# Side-chain replacements in a nanobody designed against a Nocardioides Ltp family lipoprotein

The surface that the nanobody covered on this Ltp family lipoprotein from Nocardioides was a patch of helices and loops, with tyrosines and methionines among polar and acidic residues. All structures and outcomes here came from computational prediction, and real binding may differ.

Target sequence: MTASQENAIKSAESYLDMSGFSRQGLIDQLSSQYGDDYPRADAIFAVNHLDVDWNAEAVESAESYLDMSGFSRQGLIDQLSSQYGDQYTVAQATYAANKVGL

Starting nanobody: DVQLVESGGGLVQPGGSLRLSCAASGRTFSIDAMGWFRQAPGKEREFVVAIRFNGITNDAVSLEGRFTISRDNAKNTVYLQINSLRPEDTAVYYCASAEYFSGTGIDLLEFWDYWGQGTLVTVSS

Backbone model:
Amino acid sequence: MTASQENAIKSAESYLDMSGFSRQGLIDQLSSQYGDDYPRADAIFAVNHLDVDWNAEAVESAESYLDMSGFSRQGLIDQLSSQYGDQYTVAQATYAANKVGL
Amino acid sequence: DVQLVESGGGLVQPGGSLRLSCAASGRTFSIDAMGWFRQAPGKEREFVVAIRFNGITNDAVSLEGRFTISRDNAKNTVYLQINSLRPEDTAVYYCASAEYFSGTGIDLLEFWDYWGQGTLVTVSS
Repeated sequence: MTASQENAIKSAESYLDMSGFSRQGLIDQLSSQYGDDYPRADAIFAVNHLDVDWNAEAVESAESYLDMSGFSRQGLIDQLSSQYGDQYTVAQATYAANKVGL
Repeated sequence: DVQLVESGGGLVQPGGSLRLSCAASGRTFSIDAMGWFRQAPGKEREFVVAIRFNGITNDAVSLEGRFTISRDNAKNTVYLQINSLRPEDTAVYYCASAEYFSGTGIDLLEFWDYWGQGTLVTVSS
């Protein structure tokens, strides 16, 4: 592995320890010039290298939203699966809504 | 709707520090991200830093870590600590909030739903 790939993995692990992320959301956080500014290929490499349970991440994000505010089931699913926001798949967002009891 | 009120601007010496505040009111339970933009005279409004409700931050690399954002979710307030101020930091600083965070659109004004009226920071030369 290159040094950039190794550092991207460490950064990805740190983000996942802090909060829930979708696969695409984590890639964006690592590769954005307003995030860590890794080359996108290295961000993709790092995320693929980690064996992430994206359903569990969606549950973590759902729990965070419910700690902040009340949501209807559809409202939570919409929030988690927005292509301009958290970017979970609808299946992952639905799984999370079920798991948190909505 | 959401109303945003900035405070804490003023005149400071180069190398000094300043803390800006932005308090949100109204429909605050749907705010995912809050952030700061700035507009220097004759320049376009530019992204400075943002924070999500979960604590993840994004900031412009060019600011070299001199700008630190924090968020008090119980008060619906964000703070911007600006250290090592330089004359080029002179600008009107605007608070903004977004119902839906967009990492790819974070620097685009149309992805931010509500804006404060701004607070002026002047760094003497």

Numbering is sequential along each chain and follows no antibody scheme. Each variant was built on the baseline, the best design so far, and superseded it only when predicted to be better. All replacements were in the binder.

## CDR2 and the distal part of CDR3

With arginine 52 to leucine, phenylalanine 53 to arginine and aspartate 107 to glutamine, the binder was predicted to be a looser partner. In CDR2, Arg52 had formed a salt bridge with target Asp86, and Phe53 had rested on target Ser64 and Met68. In CDR3, Asp107 had hydrogen-bonded to target Tyr34. No reliable pose emerged, and the three effects could not be separated.

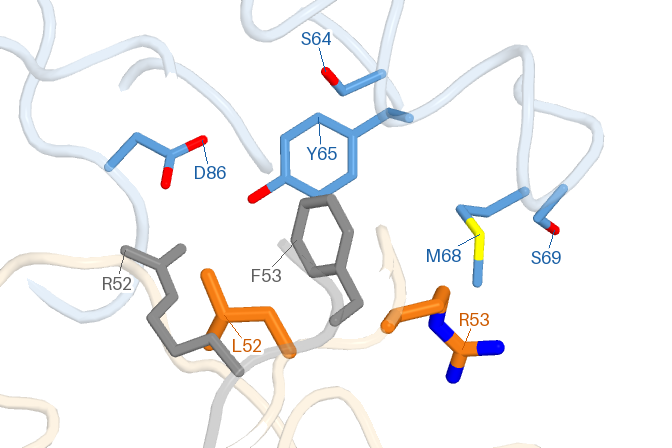
Arginine 52 to leucine and phenylalanine 53 to arginine near target Ser64, Met68 and Asp86, with old side chains gray, new ones orange and target residues blue. In every panel, a dashed line is a polar contact in that particular model; a bond that most other predictions lack is treated as absent in the text.

Phenylalanine 111 to tyrosine, placed in CDR3 of the baseline, shifted predicted binding unfavorably. Phe111 had lain against target Tyr84, and the variant could not be placed with confidence. The added hydroxyl may have been awkward to accommodate there.

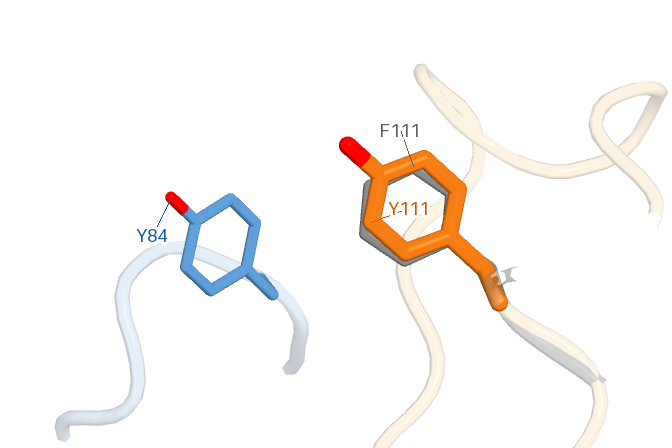
Phenylalanine 111 to tyrosine, overlaid on the earlier pose, beside target Tyr84.

Carrying arginine 52 to histidine, the binder was expected to be weaker than the baseline. Its pose was uncertain. Histidine is shorter and mostly uncharged, so it probably could not sustain the salt bridge with target Asp86.

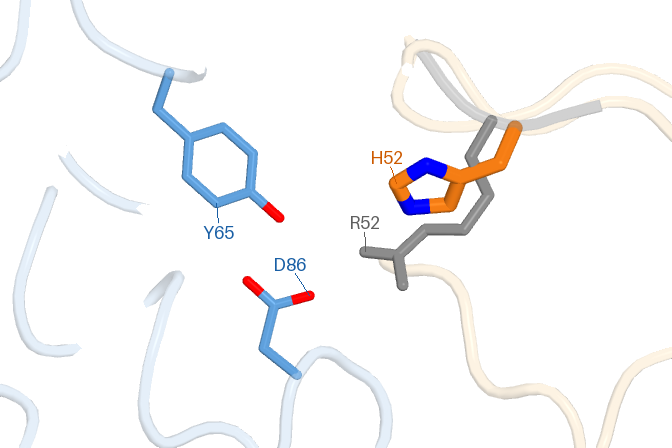
Arginine 52 to histidine near target Tyr65 and Asp86.

Phenylalanine 53 to serine, glycine 103 to asparagine and aspartate 107 to tyrosine together made a looser partner in the model. Gly103 in CDR3 had made no steady contact, but the other replacements removed the ring on target Met68 and the carboxylate on target Tyr34. No dependable pose remained to distinguish their effects.

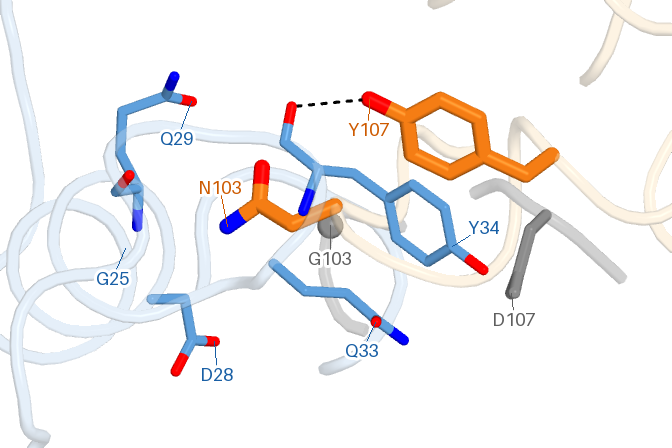
Aspartate 107 to tyrosine and glycine 103 to asparagine near target Asp28, Gln29 and Tyr34.

Arginine 52 to tyrosine, aspartate 59 to valine and serine 102 to isoleucine moved computed binding unfavorably. Asp59 in CDR2 had shared a backbone hydrogen bond with target Tyr34, and Ser102 in CDR3 had touched target Tyr84. The pose was unresolved, though losing the charge at position 52 was again a plausible contributor.

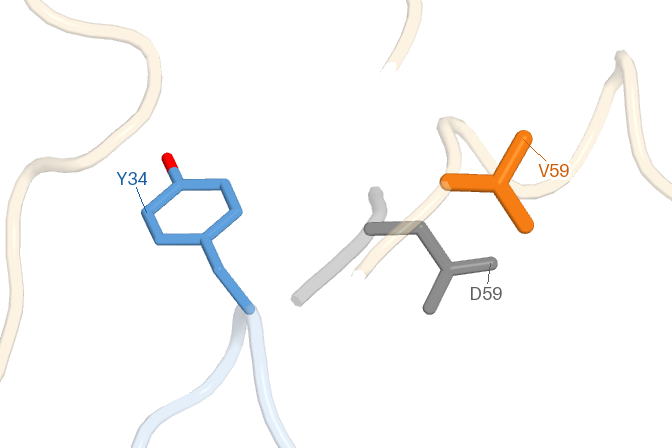
Aspartate 59 to valine beside target Tyr34.

With phenylalanine 53 to serine alone, the binder was likewise predicted to be weaker. No trustworthy pose was found. A small polar side chain presumably could not cover target Ser64 and Met68 as the ring had.

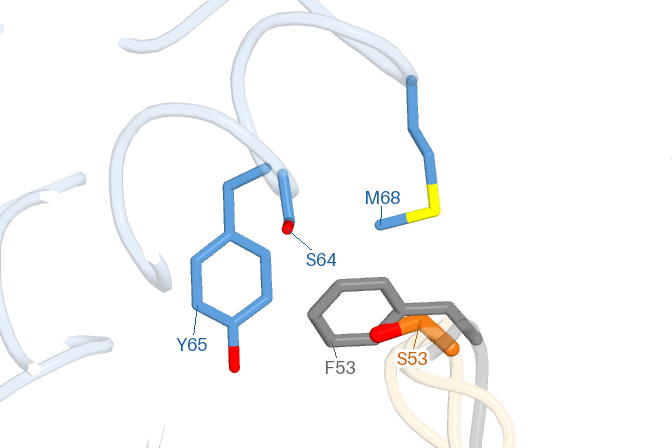
Phenylalanine 53 to serine near target Ser64, Tyr65 and Met68.

## The central stretch of CDR3

Tyrosine 100 to leucine gave the target a tighter predicted partner and became the baseline. Tyr100 had packed against target Gln79, whereas leucine also reached target Phe71. The smaller, branched side chain may have fitted better beside that nonpolar ring.

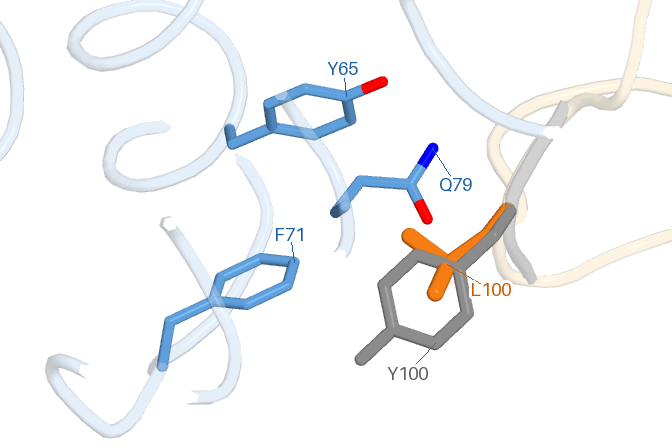
Tyrosine 100 to leucine near target Tyr65, Phe71 and Gln79, with the old binder overlaid on the new pose.

Glycine 105 to serine shifted modelled binding sharply for the worse. Gly105 had only grazed target Tyr84, and the variant had no settled pose. So slight a contact did not explain so large a loss.

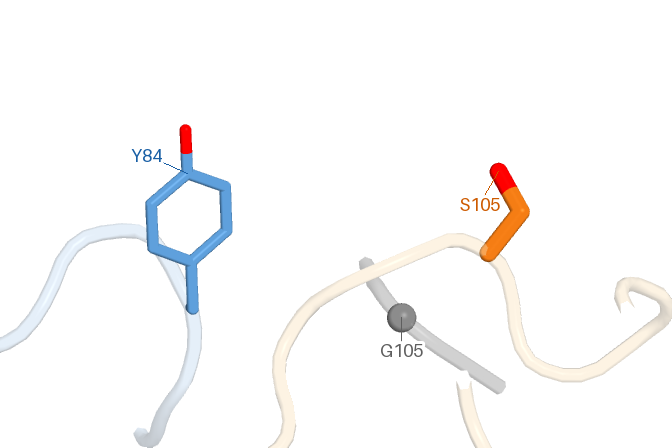
Glycine 105 to serine beside target Tyr84.

Carrying asparagine 58 to serine, phenylalanine 101 to tyrosine and threonine 104 to asparagine, the binder was expected to be far weaker. Asn58 in CDR2 had hydrogen-bonded to target Gln29 and the Tyr34 backbone while packing against Tyr34. Phe101 had brushed the target, and Thr104 had bonded to the target Gln83 backbone and touched Tyr84. The pose was uncertain and the cause not isolated.

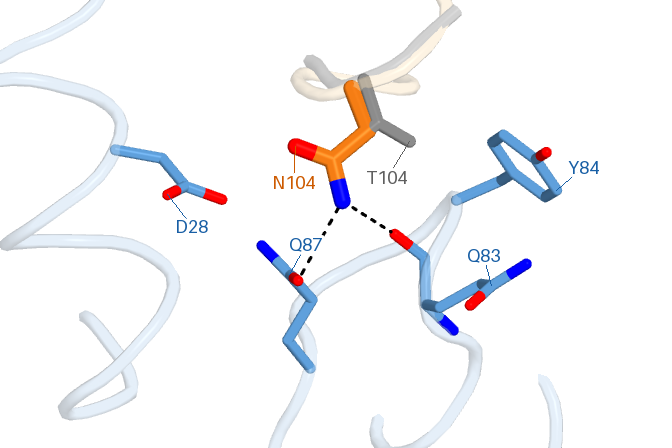
Threonine 104 to asparagine near target Gln83, Tyr84 and Gln87.

Asparagine 58 to serine with glycine 105 to leucine yielded a far looser partner in the prediction, without a credible pose. The pair shortened the side chain against target Tyr34 and added bulk near target Tyr84. Either could have been responsible, although Ser58 was shared with the preceding variant.

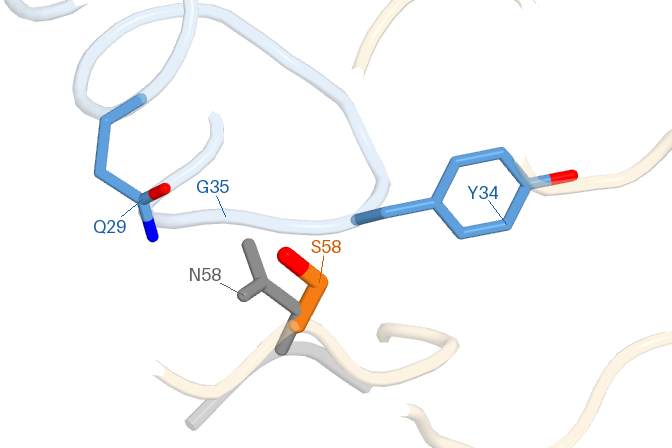
Asparagine 58 to serine near target Gln29, Tyr34 and Gly35.

Serine 30 to glycine, glycine 103 to proline and threonine 104 to asparagine shifted predicted binding favorably, and all were carried forward. Gly30 in CDR1 skimmed target Met68 and Ser69, where serine had made no steady contact. Pro103 settled on target Gly85, perhaps stiffening the loop. Asn104 kept the threonine's contacts and added a hydrogen bond to target Gln87, while binder Phe53 lost contact with Met68. The gain belonged to the set as a whole.

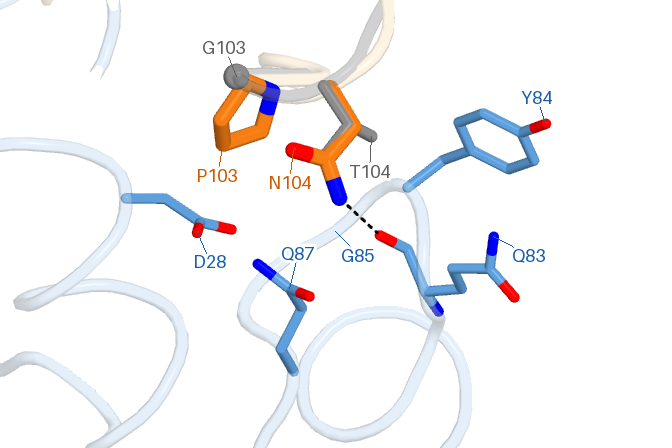
Threonine 104 to asparagine and glycine 103 to proline near target Gln83, Tyr84, Gly85 and Gln87.

## CDR2 and the flanking loops

With asparagine 58 to serine alone, the binder was computed to be far weaker than the baseline. It could not be positioned reliably. Serine was perhaps too small to maintain packing against target Tyr34, which may also have hurt both earlier variants containing it.

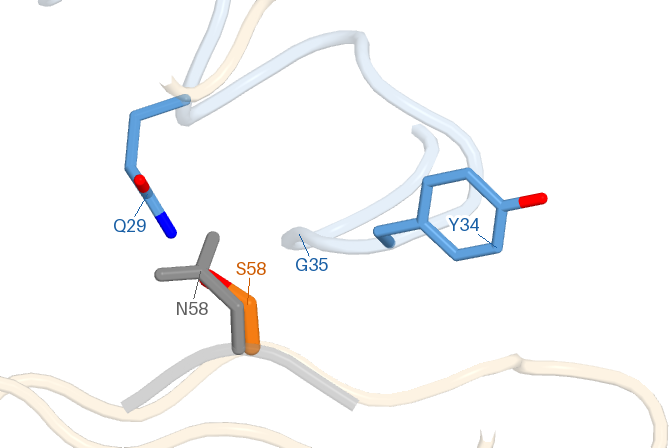
Asparagine 58 to serine beside target Gln29, Tyr34 and Gly35.

Asparagine 58 to lysine, phenylalanine 101 to proline and leucine 109 to proline made a much looser predicted partner, with no convincing pose. Lysine brought length and charge to the site beside target Tyr34. Phe101 had made a backbone hydrogen bond to target Gln79, and proline cannot donate one. Leu109 had no steady contact, but either proline could have distorted CDR3.

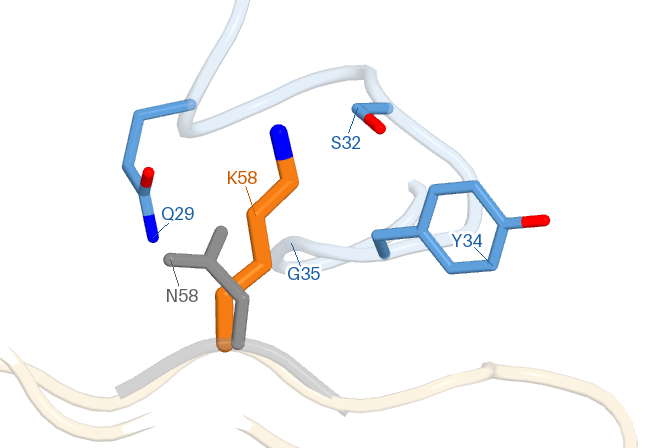
Asparagine 58 to lysine, overlaid on the earlier pose, near target Gln29, Ser32 and Tyr34.

Asparagine 54 to proline, in CDR2, moved expected binding unfavorably. A hydrogen bond to target Ser19 gave way to packing alone, and the pose shifted. Binder Phe53 gained contact with target Ser64, Tyr65 and Met68, but binder Asp32 left Met68 and binder Val61 left target Gln33 and Asp37. The new packing apparently did not repay these losses.

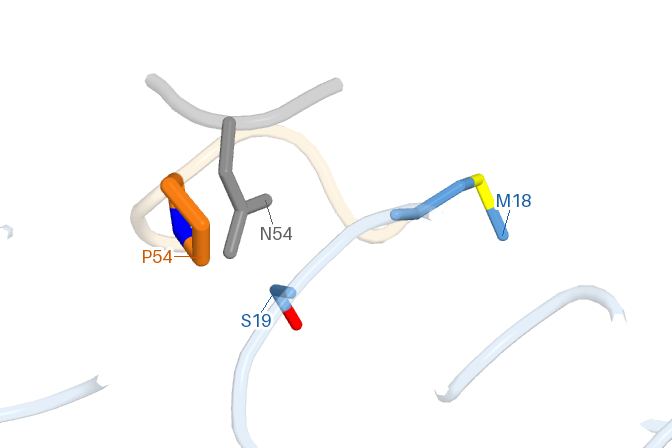
Asparagine 54 to proline near target Met18 and Ser19.

Carrying glycine 30 to glutamate, leucine 100 to phenylalanine and isoleucine 106 to methionine, the binder was predicted to be far weaker. Glu30 made no steady contact, and Met106 stayed on target Tyr34. Leu100 had touched target Tyr65, Phe71 and Gln79, whereas phenylalanine kept only Gln79 and lay toward Ser82, Tyr84 and Gly85. The pose shifted, costing the same Asp32 and Val61 contacts, although Arg52 regained its salt bridge. A ring at position 100 may again have fitted poorly, but it was not tested alone here.

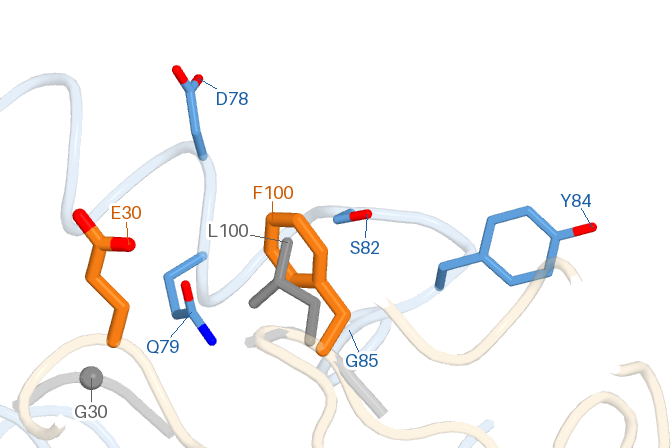
Leucine 100 to phenylalanine and glycine 30 to glutamate, with target Gln79, Ser82 and Tyr84 drawn and the old binder overlaid on the new pose.

## The target's Tyr34 and Tyr84

Glycine 105 to leucine with isoleucine 106 to valine gave a tighter modelled partner, which became the baseline. Leu105 packed against target Tyr84, which glycine had scarcely reached, and Val106 remained on target Tyr34. Binder Arg52 recovered its salt bridge, and binder Asp32 exchanged its Met68 contact for a hydrogen bond to target Tyr65, though close to the like-charged Asp86. Binder Ala60 and Val61 lost contacts with target Tyr34 and Gln33, respectively. Neither replacement was isolated, but the result suggested that position 105 had room for a nonpolar side chain.

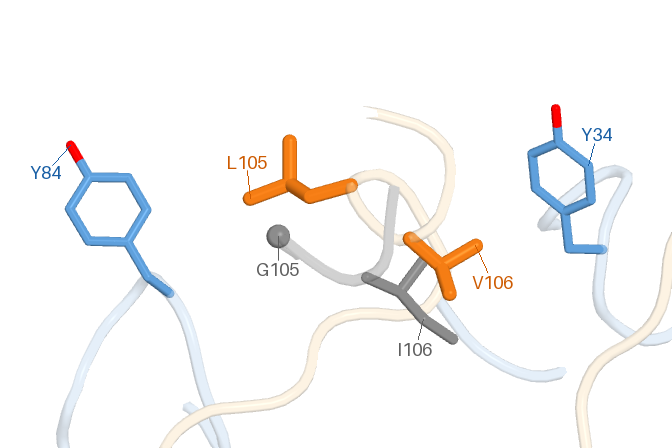
Isoleucine 106 to valine and glycine 105 to leucine beside target Tyr34 and Tyr84.

Asparagine 58 to valine shifted predicted binding favorably and was retained. Valine gave up the hydrogen bonds to target Gln29 and the Tyr34 backbone but still packed against Tyr34, while binder Asn104 gained a hydrogen bond to target Ser32. Set beside serine, this suggested that compact bulk mattered more at position 58 than hydrogen bonding.

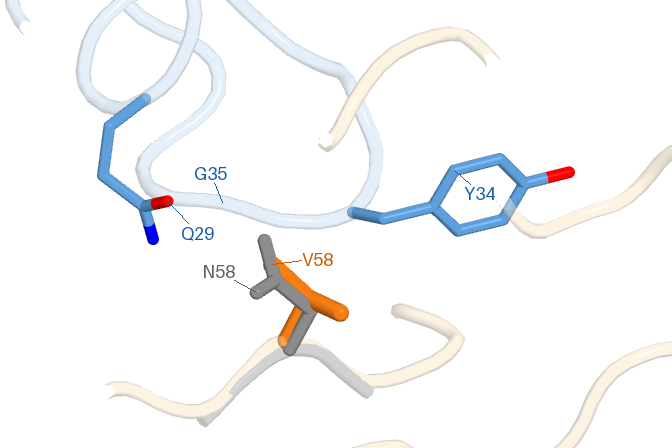
Asparagine 58 to valine near target Gln29, Tyr34 and Gly35.

## The interface as a whole

The best design combined Gly30, Val58, Leu100, Pro103, Asn104, Leu105 and Val106. It was predicted to bind far better than the starting nanobody, through a confidently modelled interface.

Final nanobody: DVQLVESGGGLVQPGGSLRLSCAASGRTFGIDAMGWFRQAPGKEREFVVAIRFNGITVDAVSLEGRFTISRDNAKNTVYLQINSLRPEDTAVYYCASAELFSPNLVDLLEFWDYWGQGTLVTVSS

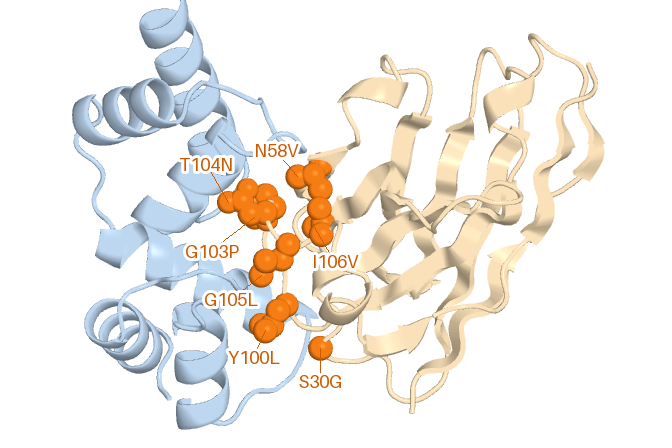
The final complex, with the target pale blue, the binder pale orange and side chains that differ from the start as orange spheres.

The predictions favored nonpolar cover for two target tyrosines. Tyr34 was enclosed by binder Phe47, Val58 and Val106, with hydrogen bonds from Asp107 and the Asp59 backbone. Tyr84 was met by Leu100 and Leu105, while Pro103 and Asn104 ended up against target Asp28, Gln29 and Ser32. In CDR2, the predictions favored arginine at 52 for target Asp86, a ring at 53 for Met68 and a hydrogen-bonding side chain at 54 for Ser19. Ile56, never varied, covered target Tyr15, Met18 and Phe21.

The single replacements argued against histidine at 52, proline at 54, tyrosine at 100 or 111, and serine at 53, 58 or 105. Lysine at 58, phenylalanine at 100, prolines at 101 and 109, and the loss of Asp107 were disfavored only in combinations, so the case for avoiding them was less certain.